The target is a bacterial DUF4258 domain-containing protein.

Target sequence: MRFHYSKHLHEELDRRKISRKLLEQVLQGPEQKVPEVDNVTCYQSQVEIEGKPCLLRVMVNETVDPPVVVTVYRTSKISKYWRVP

Starting nanobody, numbered sequentially: QLQLVESGGGLVQPGGSLRLSCEASGSGFSDYLMAWYRQAPGKQRELVAWIFPDGSAVYADSVKGRFTISRDNAKNTVYLQMNSLRPEDTAIYYCAAARVEDEEFVMHWGKGTPVTVSS

Computed backbone of the complex, before any changes:
Amino acid sequence: MRFHYSKHLHEELDRRKISRKLLEQVLQGPEQKVPEVDNVTCYQSQVEIEGKPCLLRVMVNETVDPPVVVTVYRTSKISKYWRVP
Amino acid sequence: QLQLVESGGGLVQPGGSLRLSCEASGSGFSDYLMAWYRQAPGKQRELVAWIFPDGSAVYADSVKGRFTISRDNAKNTVYLQMNSLRPEDTAIYYCAAARVEDEEFVMHWGKGTPVTVSS
């Protein structure tokens, strides 16, 4: 699936030290997709970055074509965001 | 705490124009993704346009070519120029600001400014 990336997103990846490969892995195969605020869906997966487990959260607006990647970040607060069936 | 105040809404005839403004108070405006959303009576709130900190913009298909989002970081203000207005553009228009804070995606909302397009 194709996504729209802004120049701002590329700067955020660099600043947050998140690889483009890891972002694309999560976008193409998220472990969970959870609704957020209006029109934003979070694609999220548990990953390891620099040897530390975390949750990679990618905010996507799916109401436009191609979908827009709004922002990406990692969080150590896995239990806060991870949906348990 | 970022606060957002919209202005510029009103009653306008089909084919007319309005310019909405959203003034932010608080720190860090230039780091926020800014957006306009709208909500018509009985409908879900929907994206109108997003503008990134670098000034690039994304529009809903329904407004492309008619609406322009812009920002002035020196004035802590985001604008929505609405041209060729149609009755289906009638809605309450909300300014929104989003960024990542302390490992959380945070979104702030204004109170909204009503726009009515009617002959």

All structures and binding outcomes here are computed predictions, not measurements.

## Variant 1

In the starting nanobody, the first template, F52 touches target S6, H8, V68 and V70; E103 hydrogen-bonds to target T75 and S76; and F105 lies against target M59, V70, T71 and Y73. True or false: substituting F to L at position 52, E to D at 103 and F to M at 105 is predicted to favor binding.

False; it strongly disfavors predicted binding. No reliable complex emerges, so the loss cannot be traced to one substitution.

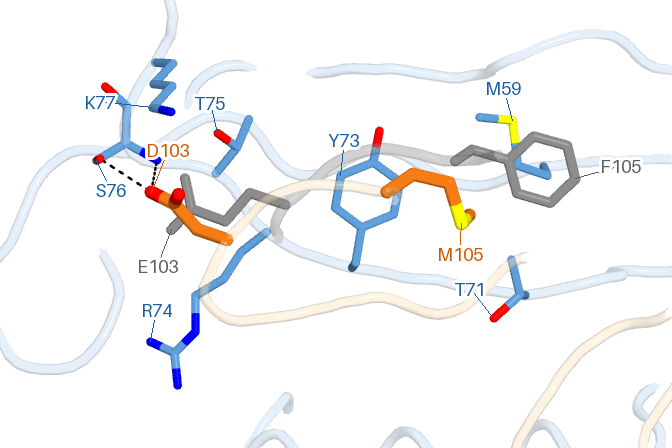
E to D at 103 and F to M at 105 near target M59, Y73 and T75, with old side chains gray, new ones orange and target residues blue. In every panel, a dashed line is a polar contact in that particular model; the text goes by what most predictions agree on, which may be fewer bonds.

## Variant 2

Binder S56 grazes target S6, and E104 forms salt bridges with target K77 and K80. Do S to D at position 56 and E to D at 104 leave binding intact?

Yes, and they are predicted to improve it. D56 hydrogen-bonds to target H4 and rests against S6, while D104 keeps both bridges and adds a hydrogen bond to target Y81. Either new bond may help. This becomes the template.

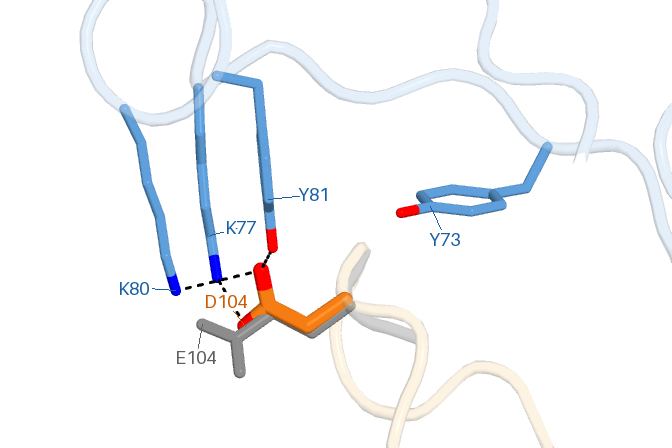
E to D at 104 beside target K77, K80 and Y81.

## Variant 3

Binder E103 bonds to target T75 and S76, and F105 covers the patch around target M59. With E to L at position 103 and F to I at 105, is the variant stronger or weaker than the template?

Much weaker, by prediction, with no dependable binding geometry. Leucine cannot make side-chain hydrogen bonds and isoleucine lacks a broad ring; either could matter.

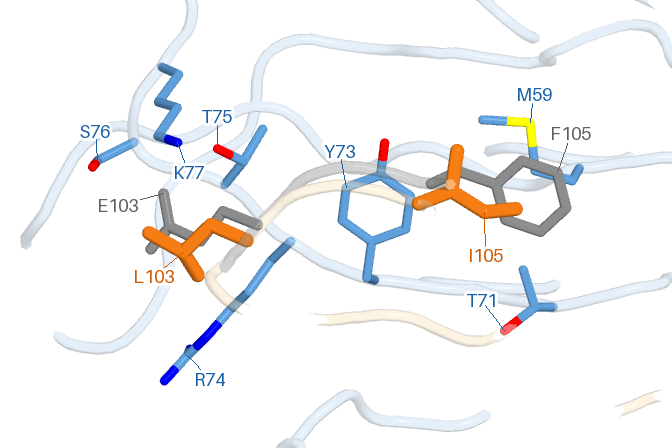
E to L at 103 and F to I at 105 near target M59, Y73 and S76.

## Variant 4

Binder F52 sits against target S6, H8, V68 and V70, while E103 holds target T75 and S76. How do F to I at position 52 and E to Y at 103 change affinity?

They are predicted to lower it sharply. The nanobody cannot be placed with confidence, so no contacts explain the result.

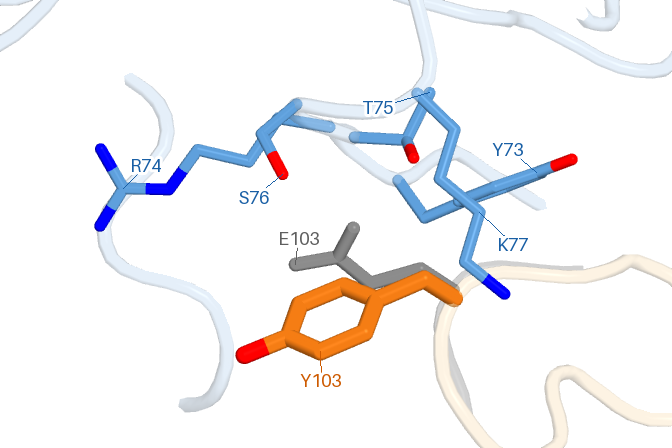
E to Y at 103 beside target T75 and S76.

## Variant 5

Binder L33 and F52 both touch target V70, and V58 meets target V64 and V68. Is a variant with L to F at position 33, F to Y at 52 and V to I at 58 worth synthesizing for tighter binding?

No, it is expected to bind worse. F33 adds target H8 and T71, I58 keeps the same partners, and Y52 trades target V68 for a hydrogen bond to the V69 backbone. Three larger side chains may crowd this surface.

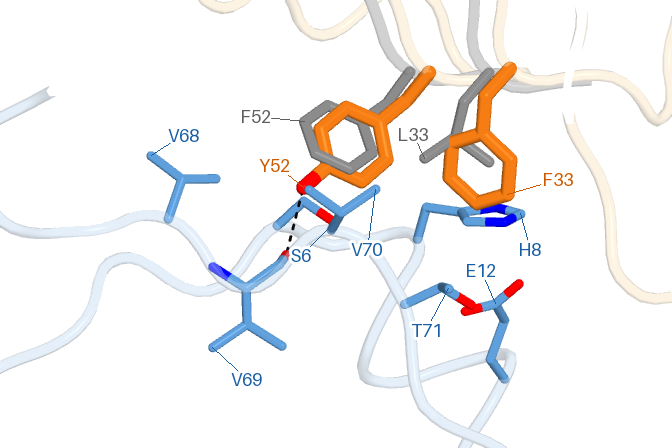
F to Y at 52 and L to F at 33 near target H8, V69 and V70.

## Variant 6

Binder L33 touches target V70, as does F105, which also reaches target M59, T71 and Y73. Might L to I at position 33 and F to N at 105 make a weaker binder?

Yes, far weaker in the prediction, and no convincing complex forms. Small, polar asparagine plausibly suits this largely nonpolar patch poorly, though its effect is not isolated.

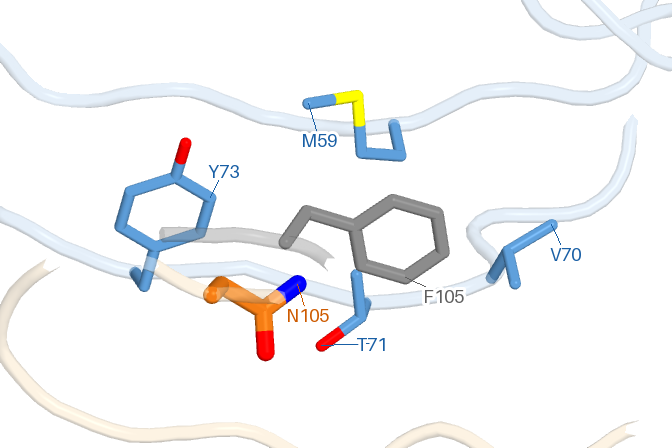
F to N at 105 among target M59, V70, T71 and Y73.

## Variant 7

Binder D56 bonds to target H4, V100 leans on target R16 and Y73, and F105 also meets that tyrosine. True or false: D to N at position 56, V to G at 100 and F to L at 105 would favor binding.

False; modelled binding falls steeply, and the placement is uncertain. Shrinking two side chains around target Y73 may remove too much packing.

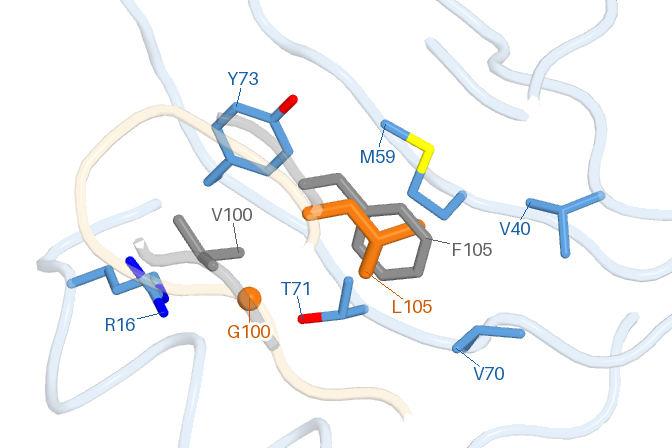
F to L at 105 and V to G at 100 near target R16, M59 and Y73.

## Variant 8

Binder D54 hydrogen-bonds to the target H8 backbone, and V100 contacts target R16 and Y73. Do D to N at position 54 and V to E at 100 leave binding intact?

No, they impair predicted binding. E100 gains a salt bridge to target R16, but N54, though still touching target H8, loses its hydrogen bond. The bridge may not repay that loss and the cost of stripping water from glutamate.

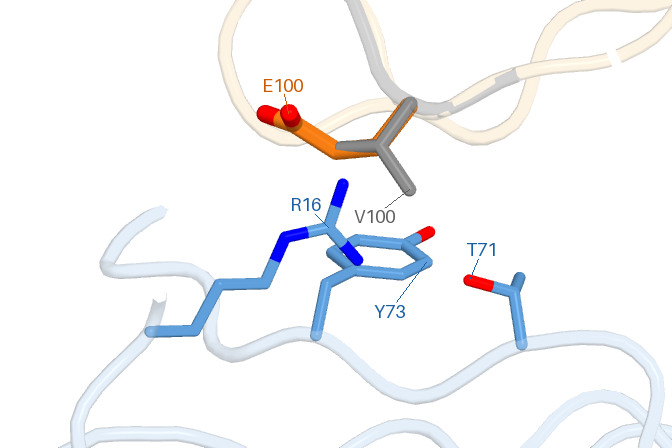
V to E at 100 beside target R16 and Y73.

## Variant 9

Again binder D54 holds target H8, and V100 lies against target R16 and Y73. Do D to K at position 54 and V to K at 100 give a stronger or weaker binder?

Far weaker, as computed. K54 swaps the backbone bond for a salt bridge to target E11, while K100 keeps valine's partners. Lysine cannot accept a hydrogen bond, and a positive charge beside target R16 is probably unwelcome.

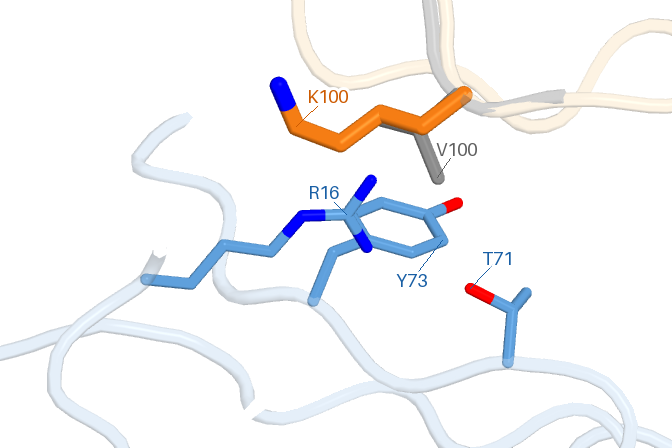
V to K at 100 beside target R16 and Y73.

## Variant 10

Binder L33 touches target V70, while binder D31 and A98 make no lasting contact. How do D to H at position 31, L to P at 33 and A to V at 98 change affinity?

They raise predicted affinity. H31 and P33 only brush the target, but V98 now covers target V70. Binder F105 exchanges target V70 for V40, and binder D54 gains a bond to the target K7 backbone. Valine may take over the nonpolar packing as its neighbors resettle. All three substitutions enter the template.

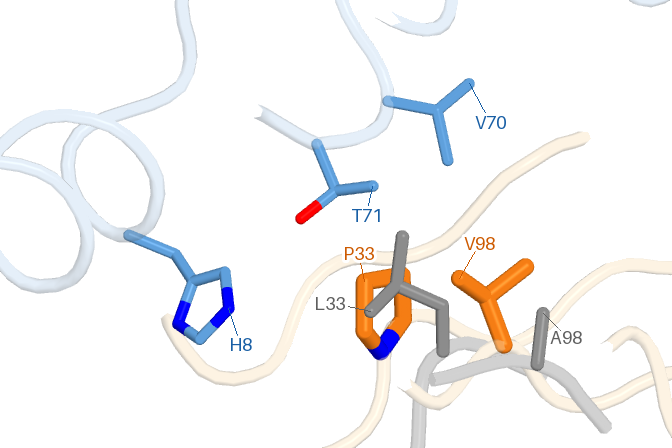
L to P at 33 and A to V at 98 near target H8 and V70.

## Variant 11

Binder H31 skims target H8, and F52 contacts target S6, V68 and V70. For tighter binding, is it worth making H to F at position 31 with F to L at 52?

No, predicted binding is much worse. F31 finds no steady partner, and L52 touches target Y5, S6 and V68 but not V70. Leucine may fill this space less well than a flat ring.

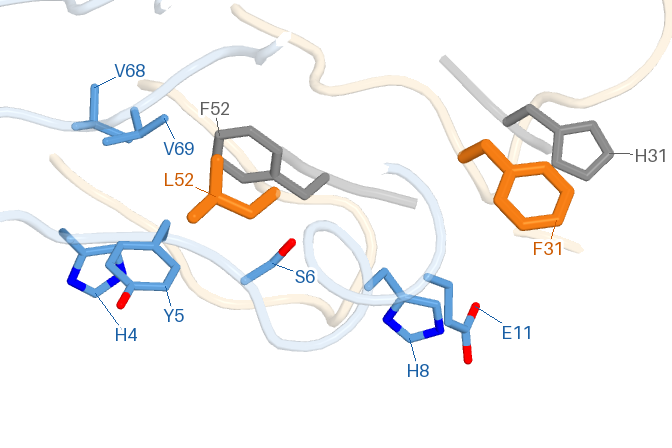
F to L at 52 and H to F at 31 with target S6, H8 and V68.

## Variant 12

Binder F52 meets target S6, V68 and V70, D56 bonds to target H4, and D102 forms a salt bridge with target K77. Would F to Y at position 52, D to N at 56 and D to R at 102 weaken the binder?

Yes, it is predicted to be weaker. Y52 bonds to the target H4 and V69 backbones but leaves V68 and V70. N56 loses its hydrogen bond, and R102 keeps only a backbone bond to target K77. Removing two paired acids likely contributes.

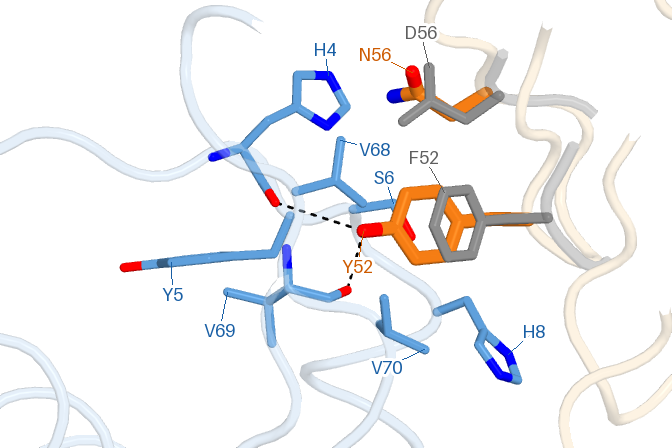
F to Y at 52 and D to N at 56 near target H4, S6 and V69.

## Variant 13

Binder P33 grazes target H8 and V70, F52 touches target S6, V68 and V70, and D104 engages target K77, K80 and Y81. True or false: P to G at position 33, F to Y at 52 and D to A at 104 would favor binding.

False; they are expected to disfavor it. G33 loses contact, Y52 trades target V70 for a bond to the V69 backbone, and A104 scarcely reaches target Y73 and Y81. The missing salt bridges are a plausible cause.

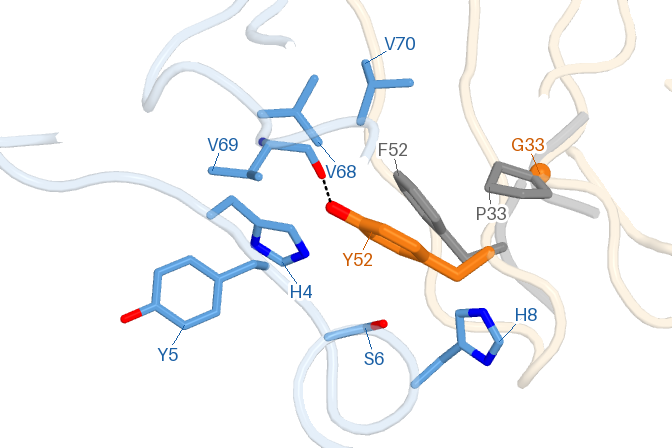
F to Y at 52 and P to G at 33 near target H8, V69 and V70.

## Variant 14

Binder D54 bonds to the target K7 and H8 backbones, and F105 nestles among target V40, M59, T71 and Y73. Is binding preserved after D to W at position 54 and F to L at 105?

No, modelled binding is badly impaired. W54 bonds to target S6 and touches H8 and L9 but loses both backbone bonds. L105 no longer reaches target V40 or T71. Extra bulk at one site and too little at the other may unsettle the fit.

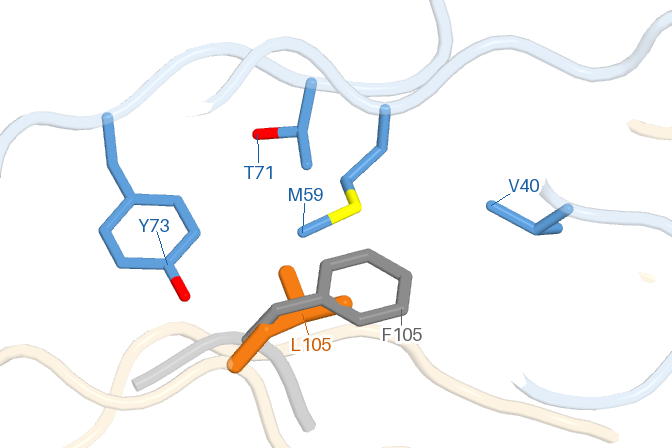
F to L at 105 with target V40, M59, T71 and Y73.

## Variant 15

Binder F52 rests on target S6, V68 and V70, and E103 hydrogen-bonds to target T75 and S76. Is a variant with F to Y at position 52 and E to S at 103 stronger or weaker?

Much weaker, the prediction says. Y52 again bonds to the target V69 backbone and leaves V70. S103 still touches target T75 but bonds to it only through its own backbone. Serine is probably too short to replace glutamate's network.

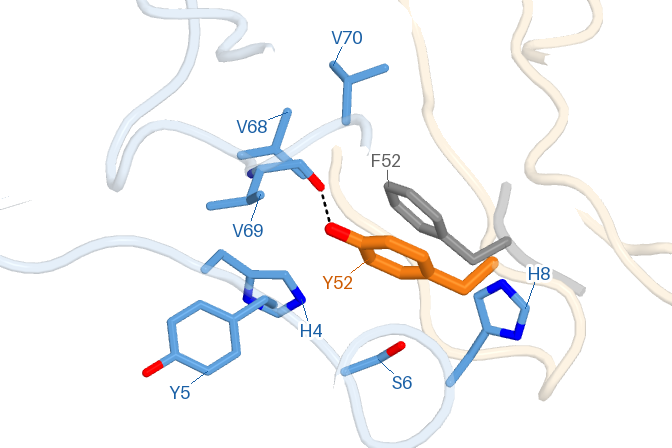
F to Y at 52 near target S6, V68 and V69.

## Variant 16

Binder P33 lightly touches target H8 and V70, while E103 grips target T75 and S76. What do P to A at position 33 and E to G at 103 do to affinity?

They are expected to lower it. A33 has no stable contact, and G103 retains only its backbone bond to target T75. This again suggests that glutamate's side chain matters.

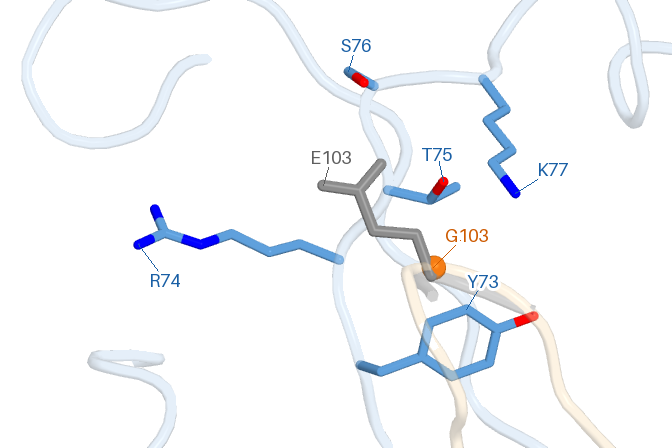
E to G at 103 beside target T75 and S76.

## Variant 17

Binder W50 touches target V70, and D54 bonds to the target K7 and H8 backbones. Is a variant with W to Y at position 50 and D to E at 54 worth synthesizing for tighter binding?

Yes, likely so, since predicted binding improves. Y50 keeps target V70, adds V68 and hydrogen-bonds to N61. E54 preserves both backbone bonds and also lies against target H8. Tyrosine's hydroxyl and glutamate's reach may both help. This becomes the template.

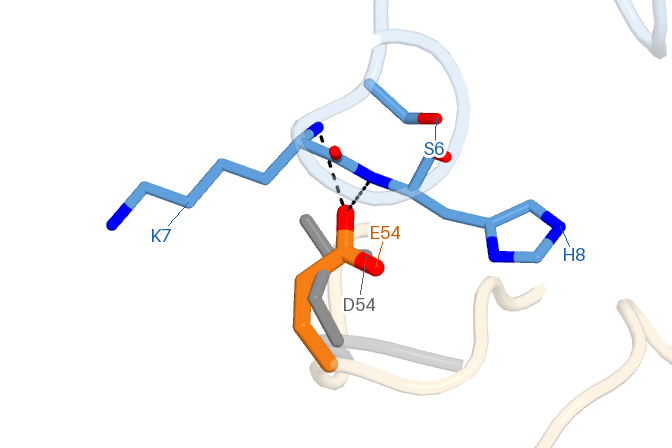
D to E at 54 beside target S6, K7 and H8.

## Variant 18

Binder P53 rests on target H8, and V100 on target R16 and Y73. Might P to D at position 53 and V to I at 100 make a weaker binder?

Not weaker, just about equivalent in the prediction. D53 approaches the like charge of target E11, I100 keeps only target Y73, and E54 loses its backbone bonds. Perhaps in compensation, binder D56 bonds to the target K7 backbone and binder F52 regains target V70. The template stays.

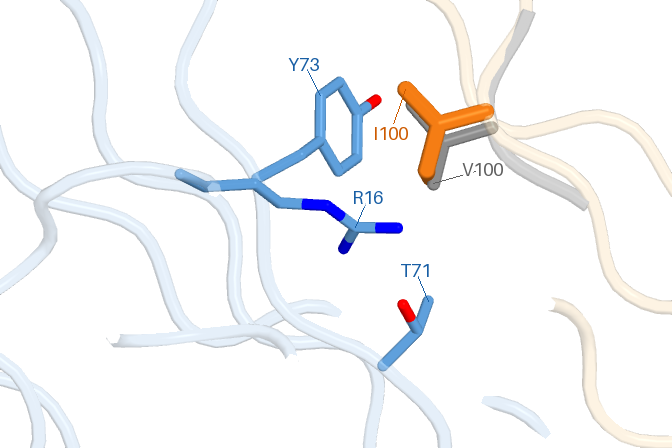
V to I at 100 near target R16 and Y73.

## What the target wants

The best design is variant 17, which also carries the substitutions of variants 2 and 10 and is predicted to bind far better than the start.

Final sequence: QLQLVESGGGLVQPGGSLRLSCEASGSGFSHYPMAWYRQAPGKQRELVAYIFPEGDAVYADSVKGRFTISRDNAKNTVYLQMNSLRPEDTAIYYCAAVRVEDEDFVMHWGKGTPVTVSS

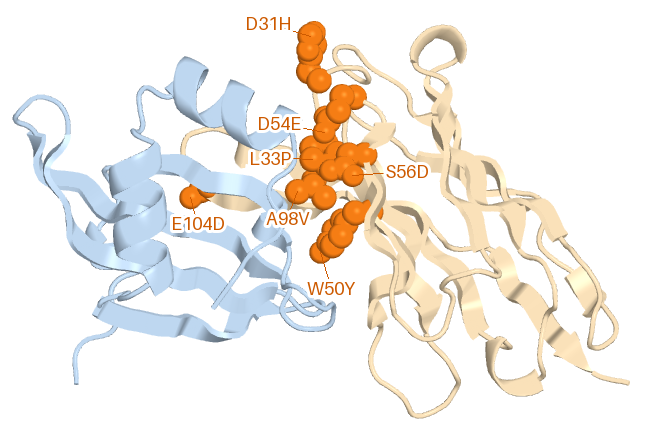
The final complex, with the target pale blue, the binder pale orange and side chains that differ from the start as orange spheres.

Because substitutions always come in groups, single-position preferences are inferences. The predictions favor phenylalanine at binder positions 52 and 105, against target S6, H8 and V68 and target M59, T71 and Y73 respectively. Every variant replacing either fares worse, even with tyrosine at 52. Binder Y50 and V98 cover target V70, with Y50 also bonding to target N61, and a modest nonpolar residue suits position 100.

Around this core, the predictions favor acids: E54 for the target K7 and H8 backbones, D56 for target H4, E103 for target T75 and S76, and D102 and D104 for the target's lysines K77 and K80. Framework residues Y37, R45 and L47 hold target D38 and N39 but remain untested.

The predictions argue against removing those acids, reversing their charge or placing a charge at position 100. An added hydrogen bond or salt bridge does not ensure a gain when existing contacts are lost.